How do you grip a surface that is mostly negative charge, with a few greasy side chains in between? That is the problem posed by this site on a DUF3906 domain-containing protein from Bacillales, where aspartates and glutamates surround a phenylalanine on a stretch of helix and loop. Every structure and outcome here is a computational prediction, and none comes from an assay.

The target: MQRFLFEYEIISSGISREHSIVAKDEADAKNVAVERIADMEFTDVEDIKLGRLVKAIELKDTYYECEGCT

The starting nanobody: QVQLVESGGGLVQAGGSLRLSCAASGLTYTPSKMGWFRQAPGKEREFVAAIYLGGGTEYADSVKGRFTISRDNSKNTQYLQMNSLKPEDTAVYYCAARAYDEEYRYGYRSYWGQGTQVTVSS

Structure prediction before any mutation:
């Protein structure tokens, strides 16, 4: 399992932020990222523009790390 | 038509407490998630707290240990208990909810209240 850190923009407000997704690989992370970011931001999927992958970190000993925790 | 209405804001002395309420009406489905954001003058809106339908909670680091979120699903209402208030907690507090909408292409929609002012004087 890895943690993938993505940039994203909230279109309605113009705010840019980063969010991490825990997944087995980058493709799985991308498949779920926009919905999870919309859920976290309390907005709609159309309001989220997913940006670049900033980094990926392998998780060896941290099973219960919260996605989107700061 | 979905509406979220905040109440319980006001003026309080530093070290004091306030309890905010947010009632949601017009929802077909119980919200999967409810939460609070705040915006101080000249700053970007920031996350405060969230509570999931199953009872799990999340808090911003700046409010952990001082604020407690709860929900009453029978009334589609959430509460934010704010203790040990500081002047830097001064902001407009917005409630939010996410709920399934069977007519929405992506499933879940988000709804926001109009905000309630919290002012903490020193």
């Amino acid at each position: 399992m890895q943690r993938f850190l993505f940039e994203y923009e909230i279109i309605s407000s113009g705010i840019s932020r980063e969010h991490s997704i825990v997944a087995k690989d980058e493709a799985d992370a991308k498949n779920v990222a926009v919905e999870r970011i919309a859920d976290m931001e309390f907005t709609d999927v159309e309001d989220i523009k997913l940006g670049r992958l900033v980094k990926a970190i392998e998780l060896k000993d941290t099973y219960y790390e919260c996605e989107g925790c700061t | 038509q979905v509406q979220l209405v905040e109440s319980g804001g006001g003026l309080v002395q530093a070290g004091g407490s306030l309890r905010l309420s947010c009632a949601a009406s017009g929802l077909t489905y119980t919200p999967s998630k409810m939460g609070w954001f705040r915006q101080a003058p000249g700053k970007e809106r920031e996350f405060v707290a969230a509570i999931y339908l199953g009872g799990g909670t999340e808090y911003a680091d700046s409010v952990k240990g001082r604020f407690t979120i709860s929900r009453d699903n029978s009334k589609n209402t959430q509460y934010l208990q704010m203790n040990s208030l500081k002047p830097e907690d001064t902001a407009v507090y917005y409630c939010a909810a996410r709920a399934y909408d069977e007519e929405y292409r992506y499933g879940y929609r988000s709804y926001w209240g109009q905000g309630t002012q919290v002012t903490v004087s020193s």

Numbering is sequential along each chain, with no antibody scheme. Substitutions are always in the binder, and carry forward only when a variant replaces the current lead. The starting design has no reliably modelled position on the target.

## Variant 1

Put Tyr106Arg+Ser110Tyr into the binder's CDR3 loop, and predicted affinity rises. A defined complex appears. Arg106 lies against the target's Val45 and forms a salt bridge with its Glu46, while Tyr110 hydrogen-bonds to target Asp39 and rests against Asp39, Phe42 and Thr43. A cation and a polar aromatic plausibly suit this mixed surface, and the pair becomes the current lead.

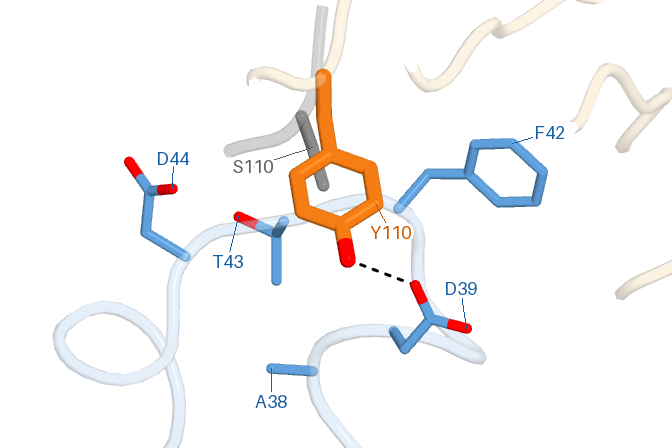
Ser110Tyr beside target Asp39, Phe42 and Thr43, with the old side chain gray, the new one orange and target residues blue. Only one of the repeated predictions is pictured each time, with dashes for its possible hydrogen bonds; the discussion ignores those that don't recur across predictions.

## Variant 2

Relative to the current lead, Tyr104Ser+Tyr110Ser in CDR3 seems to strongly disfavor the modelled complex. The two tyrosines had hydrogen-bonded to target Asp44 and Asp39, respectively. Serine keeps a hydroxyl but lacks their reach and ring surface, and no dependable pose remains.

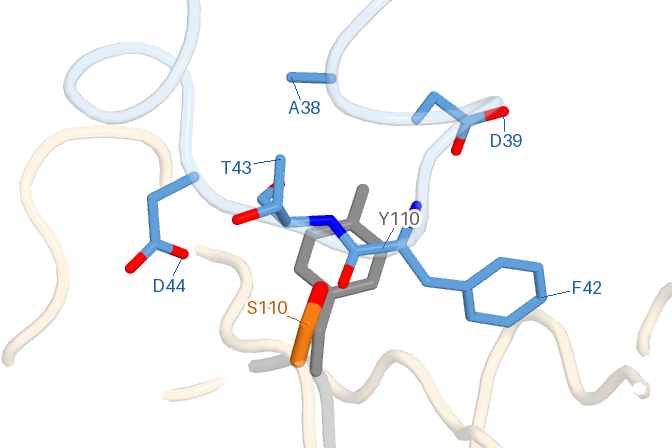
Tyr110Ser near target Asp39, Phe42 and Thr43.

## Variant 3

With Lys33Tyr+Arg105His, predicted binding goes sharply down. Lys33 in CDR1 had paired with target Asp39 and touched Phe42, and Arg105 in CDR3 had paired with target Glu46. Giving up both positive charges may explain why the placement becomes uncertain.

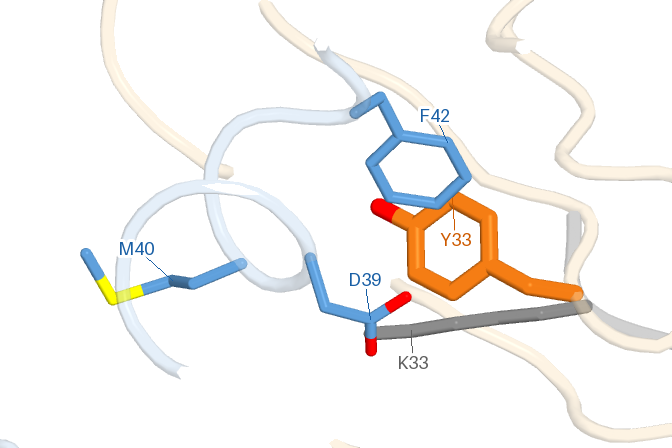
Lys33Tyr, overlaid on the earlier pose, near target Asp39, Met40 and Phe42.

## Variant 4

The takeaway for Gly35Val+Tyr110Thr is that predicted binding deteriorates badly. Gly35 in CDR1 only grazed target Phe42, so valine could add contact there. But threonine is probably too short to span Asp39, Phe42 and Thr43 as Tyr110 did, and the complex loses definition.

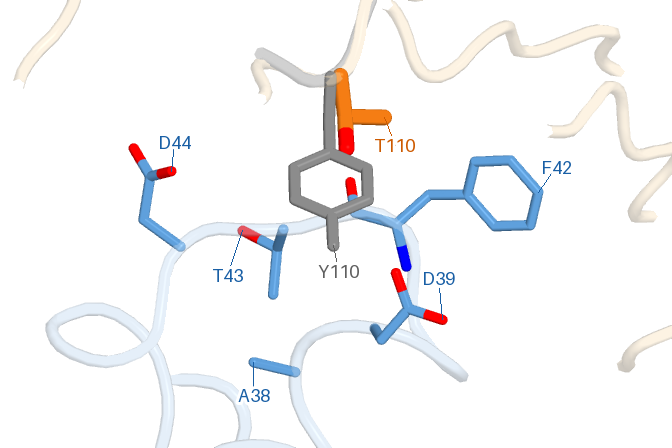
Tyr110Thr, overlaid on the earlier pose, near target Asp39, Phe42 and Thr43.

## Variant 5

Arg106Asp+Tyr110Asp amounts to a large predicted setback. Carboxylates replace the binder's partners for target Glu46 and Asp39. Like charges would be expected to repel, and no convincing binding geometry emerges.

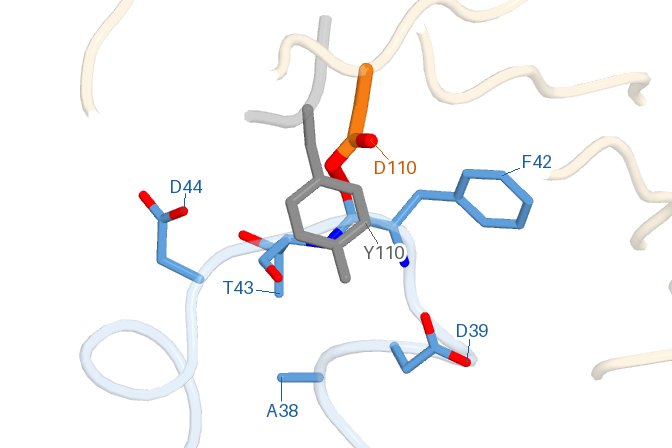
Tyr110Asp near target Asp39, Phe42 and Asp44.

## Variant 6

Against the current lead, Tyr104Arg+Tyr108Phe computes as roughly equivalent. Position 104 trades its hydrogen bond to target Asp44 for a salt bridge, but Arg106 loses its bridge to target Glu46, perhaps cancelling the gain. Neither ring at CDR3 position 108 makes lasting contact. The lead stands.

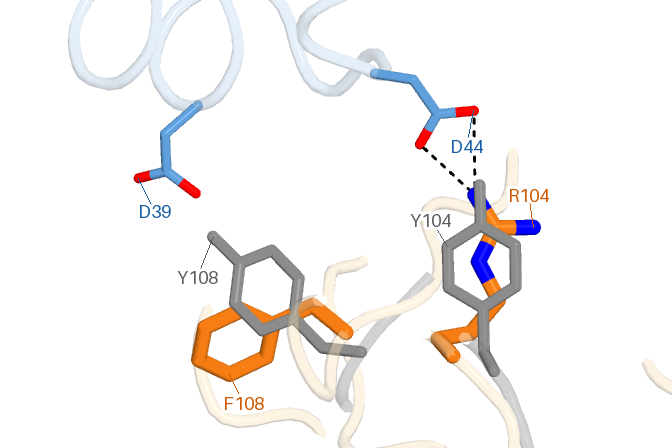
Tyr104Arg+Tyr108Phe with target Asp39 and Asp44.

## Variant 7

Introduce Tyr108Lys+Tyr110Ser, and predicted affinity falls. Tyr108 had no stable contact to lose, so suspicion rests on removing the Tyr110 ring from target Asp39, Phe42 and Thr43. Even with an extra positive charge, the binder finds no settled position.

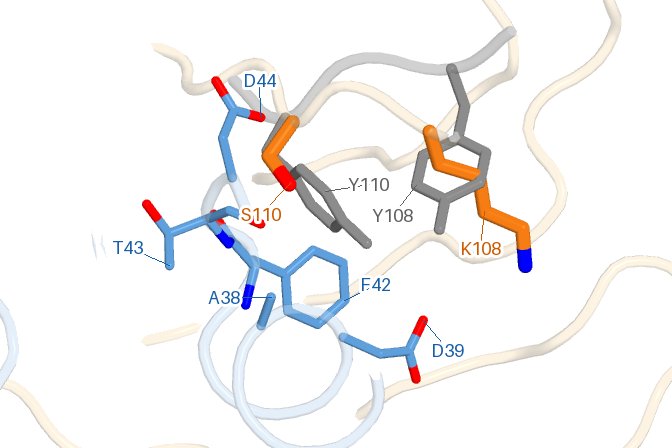
Tyr108Lys+Tyr110Ser near target Asp39, Phe42 and Asp44.

## Variant 8

Thr30Ser+Gly56Asp+Tyr108Phe, one substitution in each CDR, seems to favor the modelled complex over the current lead. None of these positions holds a contact with the target before or after, so the contacts leave the gain unexplained. All three carry forward.

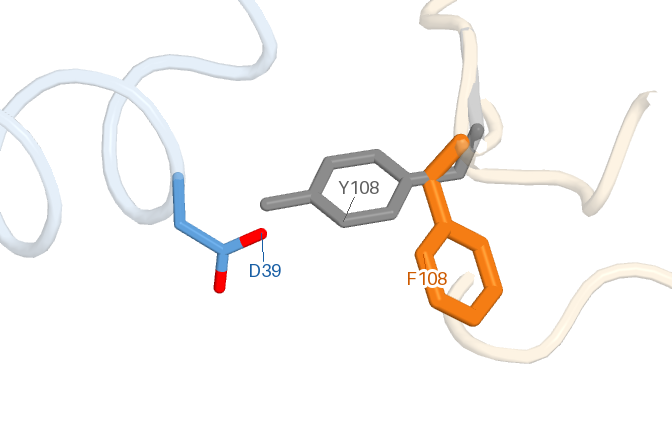
Tyr108Phe with target Asp39.

## Variant 9

With Gly35Val+Tyr104Ser, predicted binding goes up, giving a new lead. Val35 sits against target Phe42, which glycine only brushed, while Ser104 gives up the hydrogen bond to target Asp44. The pose also shifts. Arg106 now reaches target Glu35 and pairs with Asp39, and Arg109 leans on target Asp44. Lys33 loses its bridge to Asp39, and the binder's Phe37 and Glu44 part from target Glu41 and Ile15, respectively.

Both substitutions appeared earlier alongside a loss of Tyr110, which suggests that losing that tyrosine drove the setbacks in variants 2 and 4.

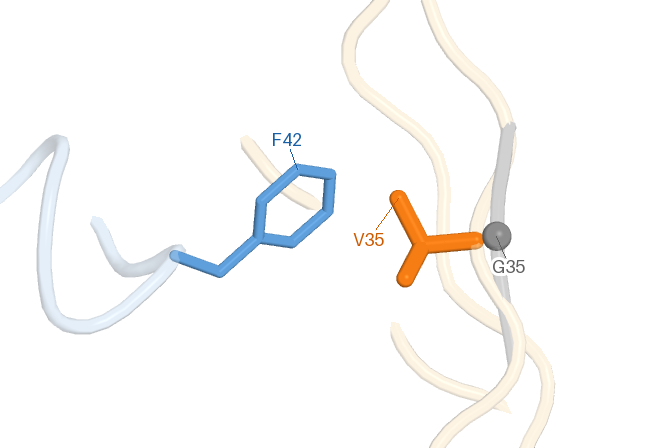
Gly35Val beside target Phe42, with the old binder overlaid on the new pose.

## Variant 10

The message from Val35Tyr+Arg98Leu is that predicted binding deteriorates steeply. Val35 had nestled against target Phe42, which Arg98 in CDR3 only skimmed. Tyrosine may crowd that spot, or the arginine may matter to the loop, and the result has no trustworthy pose to decide between them.

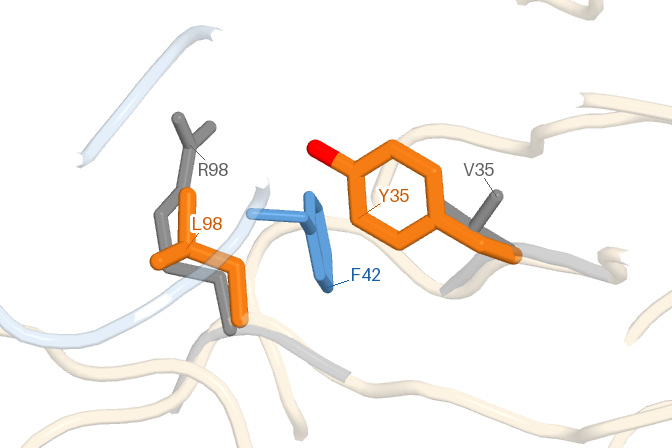
Val35Tyr+Arg98Leu, overlaid on the earlier pose, near target Phe42.

## Variant 11

Val35Ile+Arg106Asp+Tyr110Leu adds up to a major predicted setback, with no clear docking position. Isoleucine enlarges the side chain facing target Phe42, and aspartate reverses the charge facing Asp39. Leucine cannot supply the side-chain hydrogen bond to Asp39 made by Tyr110, which in this lead also has a backbone hydrogen bond with target Asp44.

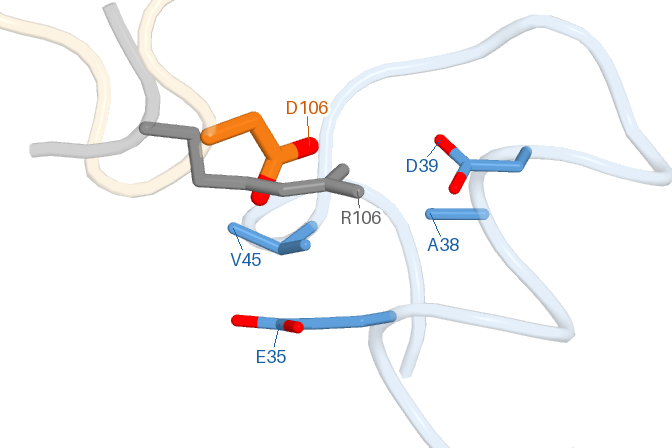
Arg106Asp, overlaid on the earlier pose, near target Glu35, Asp39 and Val45.

## Variant 12

Compared with the current lead, Tyr52Glu+Asp101Ser computes as better and takes its place. Neither position, in CDR2 and CDR3 respectively, engages the target consistently in either design. Lys33 even loosens from target Phe42, and Arg109 loses a salt bridge with target Asp44, so the contacts do not account for the improvement.

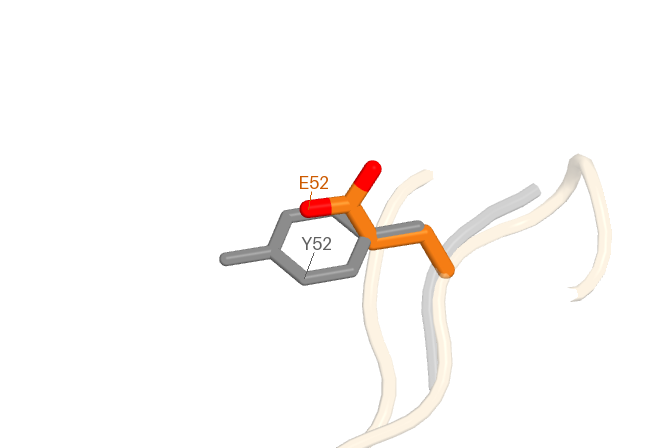
Tyr52Glu, with no target residue close enough to draw.

## Variant 13

Add Val35Ile+Arg98Gly, and predicted affinity plunges. Both positions had bordered target Phe42, Val35 closely and Arg98 marginally. Isoleucine adds only one carbon, while glycine removes a whole side chain and may loosen CDR3. Either could be why the pose is no longer well defined.

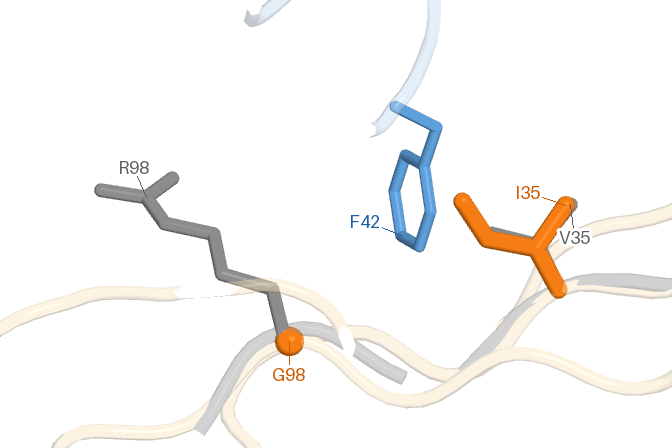
Val35Ile+Arg98Gly, overlaid on the earlier pose, near target Phe42.

## Variant 14

Relative to the current lead, Val35Ala+Phe108Leu+Tyr110Lys seems to heavily disfavor the modelled complex. Alanine offers target Phe42 less surface, and leucine replaces a ring that lightly touched target Asp39. Lysine has a suitable charge for Asp39 but lacks the flat face of Tyr110. The binder's placement is left in doubt.

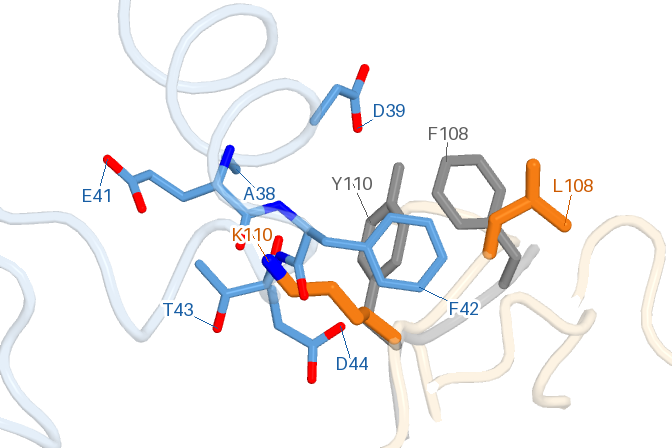
Phe108Leu+Tyr110Lys, overlaid on the earlier pose, near target Asp39, Phe42 and Asp44.

## Variant 15

With Arg106Tyr+Tyr110Arg, predicted binding goes far down. In the lead, Arg106 bridges both Glu35 and Asp39 of the target, and Tyr110 covers its Phe42 and Thr43. Swapping them preserves composition but yields no credible pose, suggesting that where the charge and the ring sit matters.

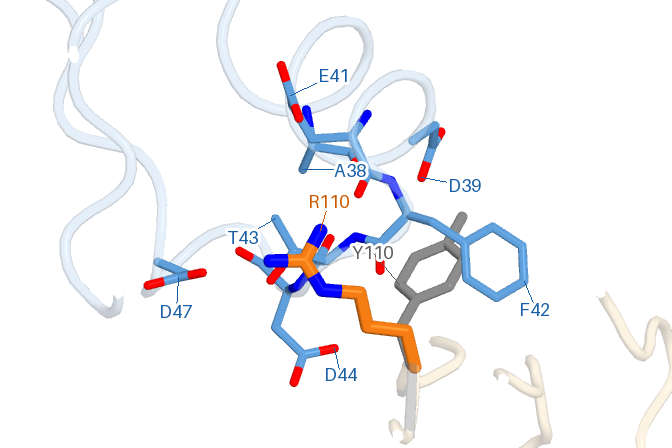
Tyr110Arg, overlaid on the earlier pose, near target Asp39, Phe42 and Asp44.

## Variant 16

For Arg106Tyr+Tyr110Ser, the takeaway is that predicted binding deteriorates greatly. Restoring these starting residues removes the cation at target Glu35 and Asp39 and the ring at Phe42. The complex becomes indeterminate again, so the later gains apparently depend on this pair.

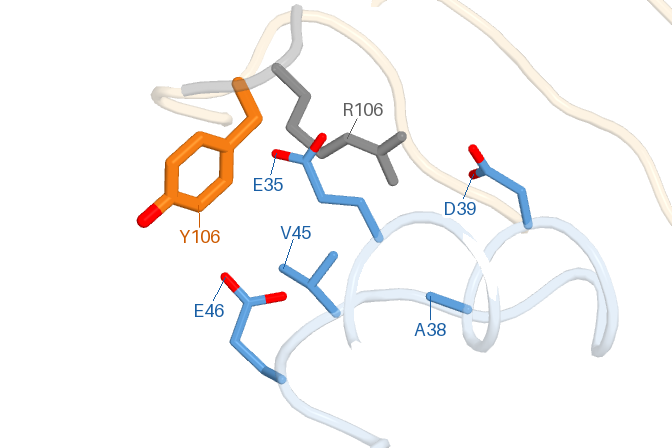
Arg106Tyr, overlaid on the earlier pose, near target Glu35, Asp39 and Val45.

## Variant 17

Ala97Pro+Arg98Gln comes out as a severe predicted setback. Both residues, at the base of CDR3, had only glancing contact with target Phe42, too little to explain the loss of a reliable pose. Proline might distort the backbone, or Arg98 might support the loop.

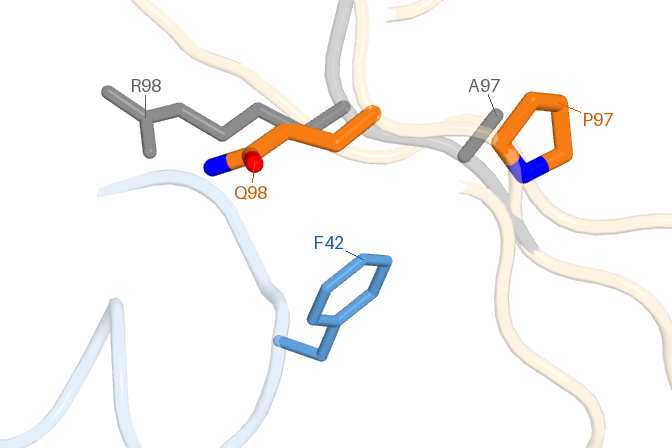
Ala97Pro+Arg98Gln, overlaid on the earlier pose, near target Phe42.

## Variant 18

Against the current lead, Lys33Arg+Arg106Tyr+Tyr110Ser computes as far worse. Arginine keeps the charge at position 33, which by now only brushes target Phe42. It apparently cannot make up for the missing contacts of Arg106 and Tyr110 around target Asp39, and the docking stays unresolved.

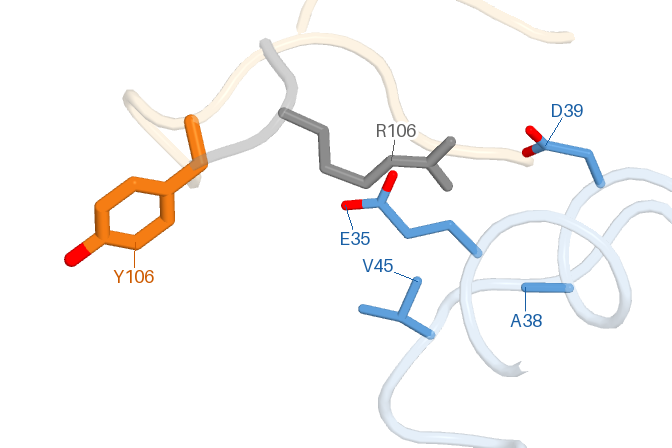
Arg106Tyr, overlaid on the earlier pose, near target Glu35, Asp39 and Val45.

## What this target wants

The best design is variant 12, which accumulates the substitutions of variants 1, 8, 9 and 12. It is predicted to bind far better than the start, with moderate confidence in its interface.

Its sequence: QVQLVESGGGLVQAGGSLRLSCAASGLTYSPSKMVWFRQAPGKEREFVAAIELGGDTEYADSVKGRFTISRDNSKNTQYLQMNSLKPEDTAVYYCAARAYSEESRRGFRYYWGQGTQVTVSS

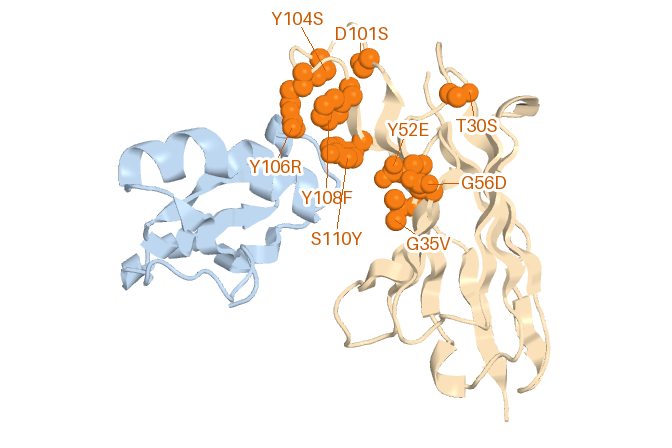
The final complex, with the target pale blue, the binder pale orange and side chains that differ from the start as orange spheres.

The predictions favor a nonpolar cradle for target Phe42, built from the binder's Val35, Phe37, Ala96, Tyr110 and Trp112, the last also hydrogen-bonding to the Phe42 backbone. Position 110 appears to want tyrosine, with a ring for Phe42 and Thr43 and hydrogen bonding to Asp39. Position 35 does well with a compact hydrophobic valine.

Around that core, the predictions favor matched charges. Binder Arg106 pairs with target Glu35 and Asp39 while lying against Val45, and Arg109 rests on target Asp44. In the framework, binder Arg45 pairs with target Glu41, and binder Glu44 with target Arg17.

They disfavor replacing Tyr110, putting an acid or tyrosine at 106, resizing Val35 and disturbing Arg98, although these changes always came with others and none is isolated. Acids seem tolerable away from the interface, as at binder positions 52 and 56, but are best kept from facing the target's carboxylates.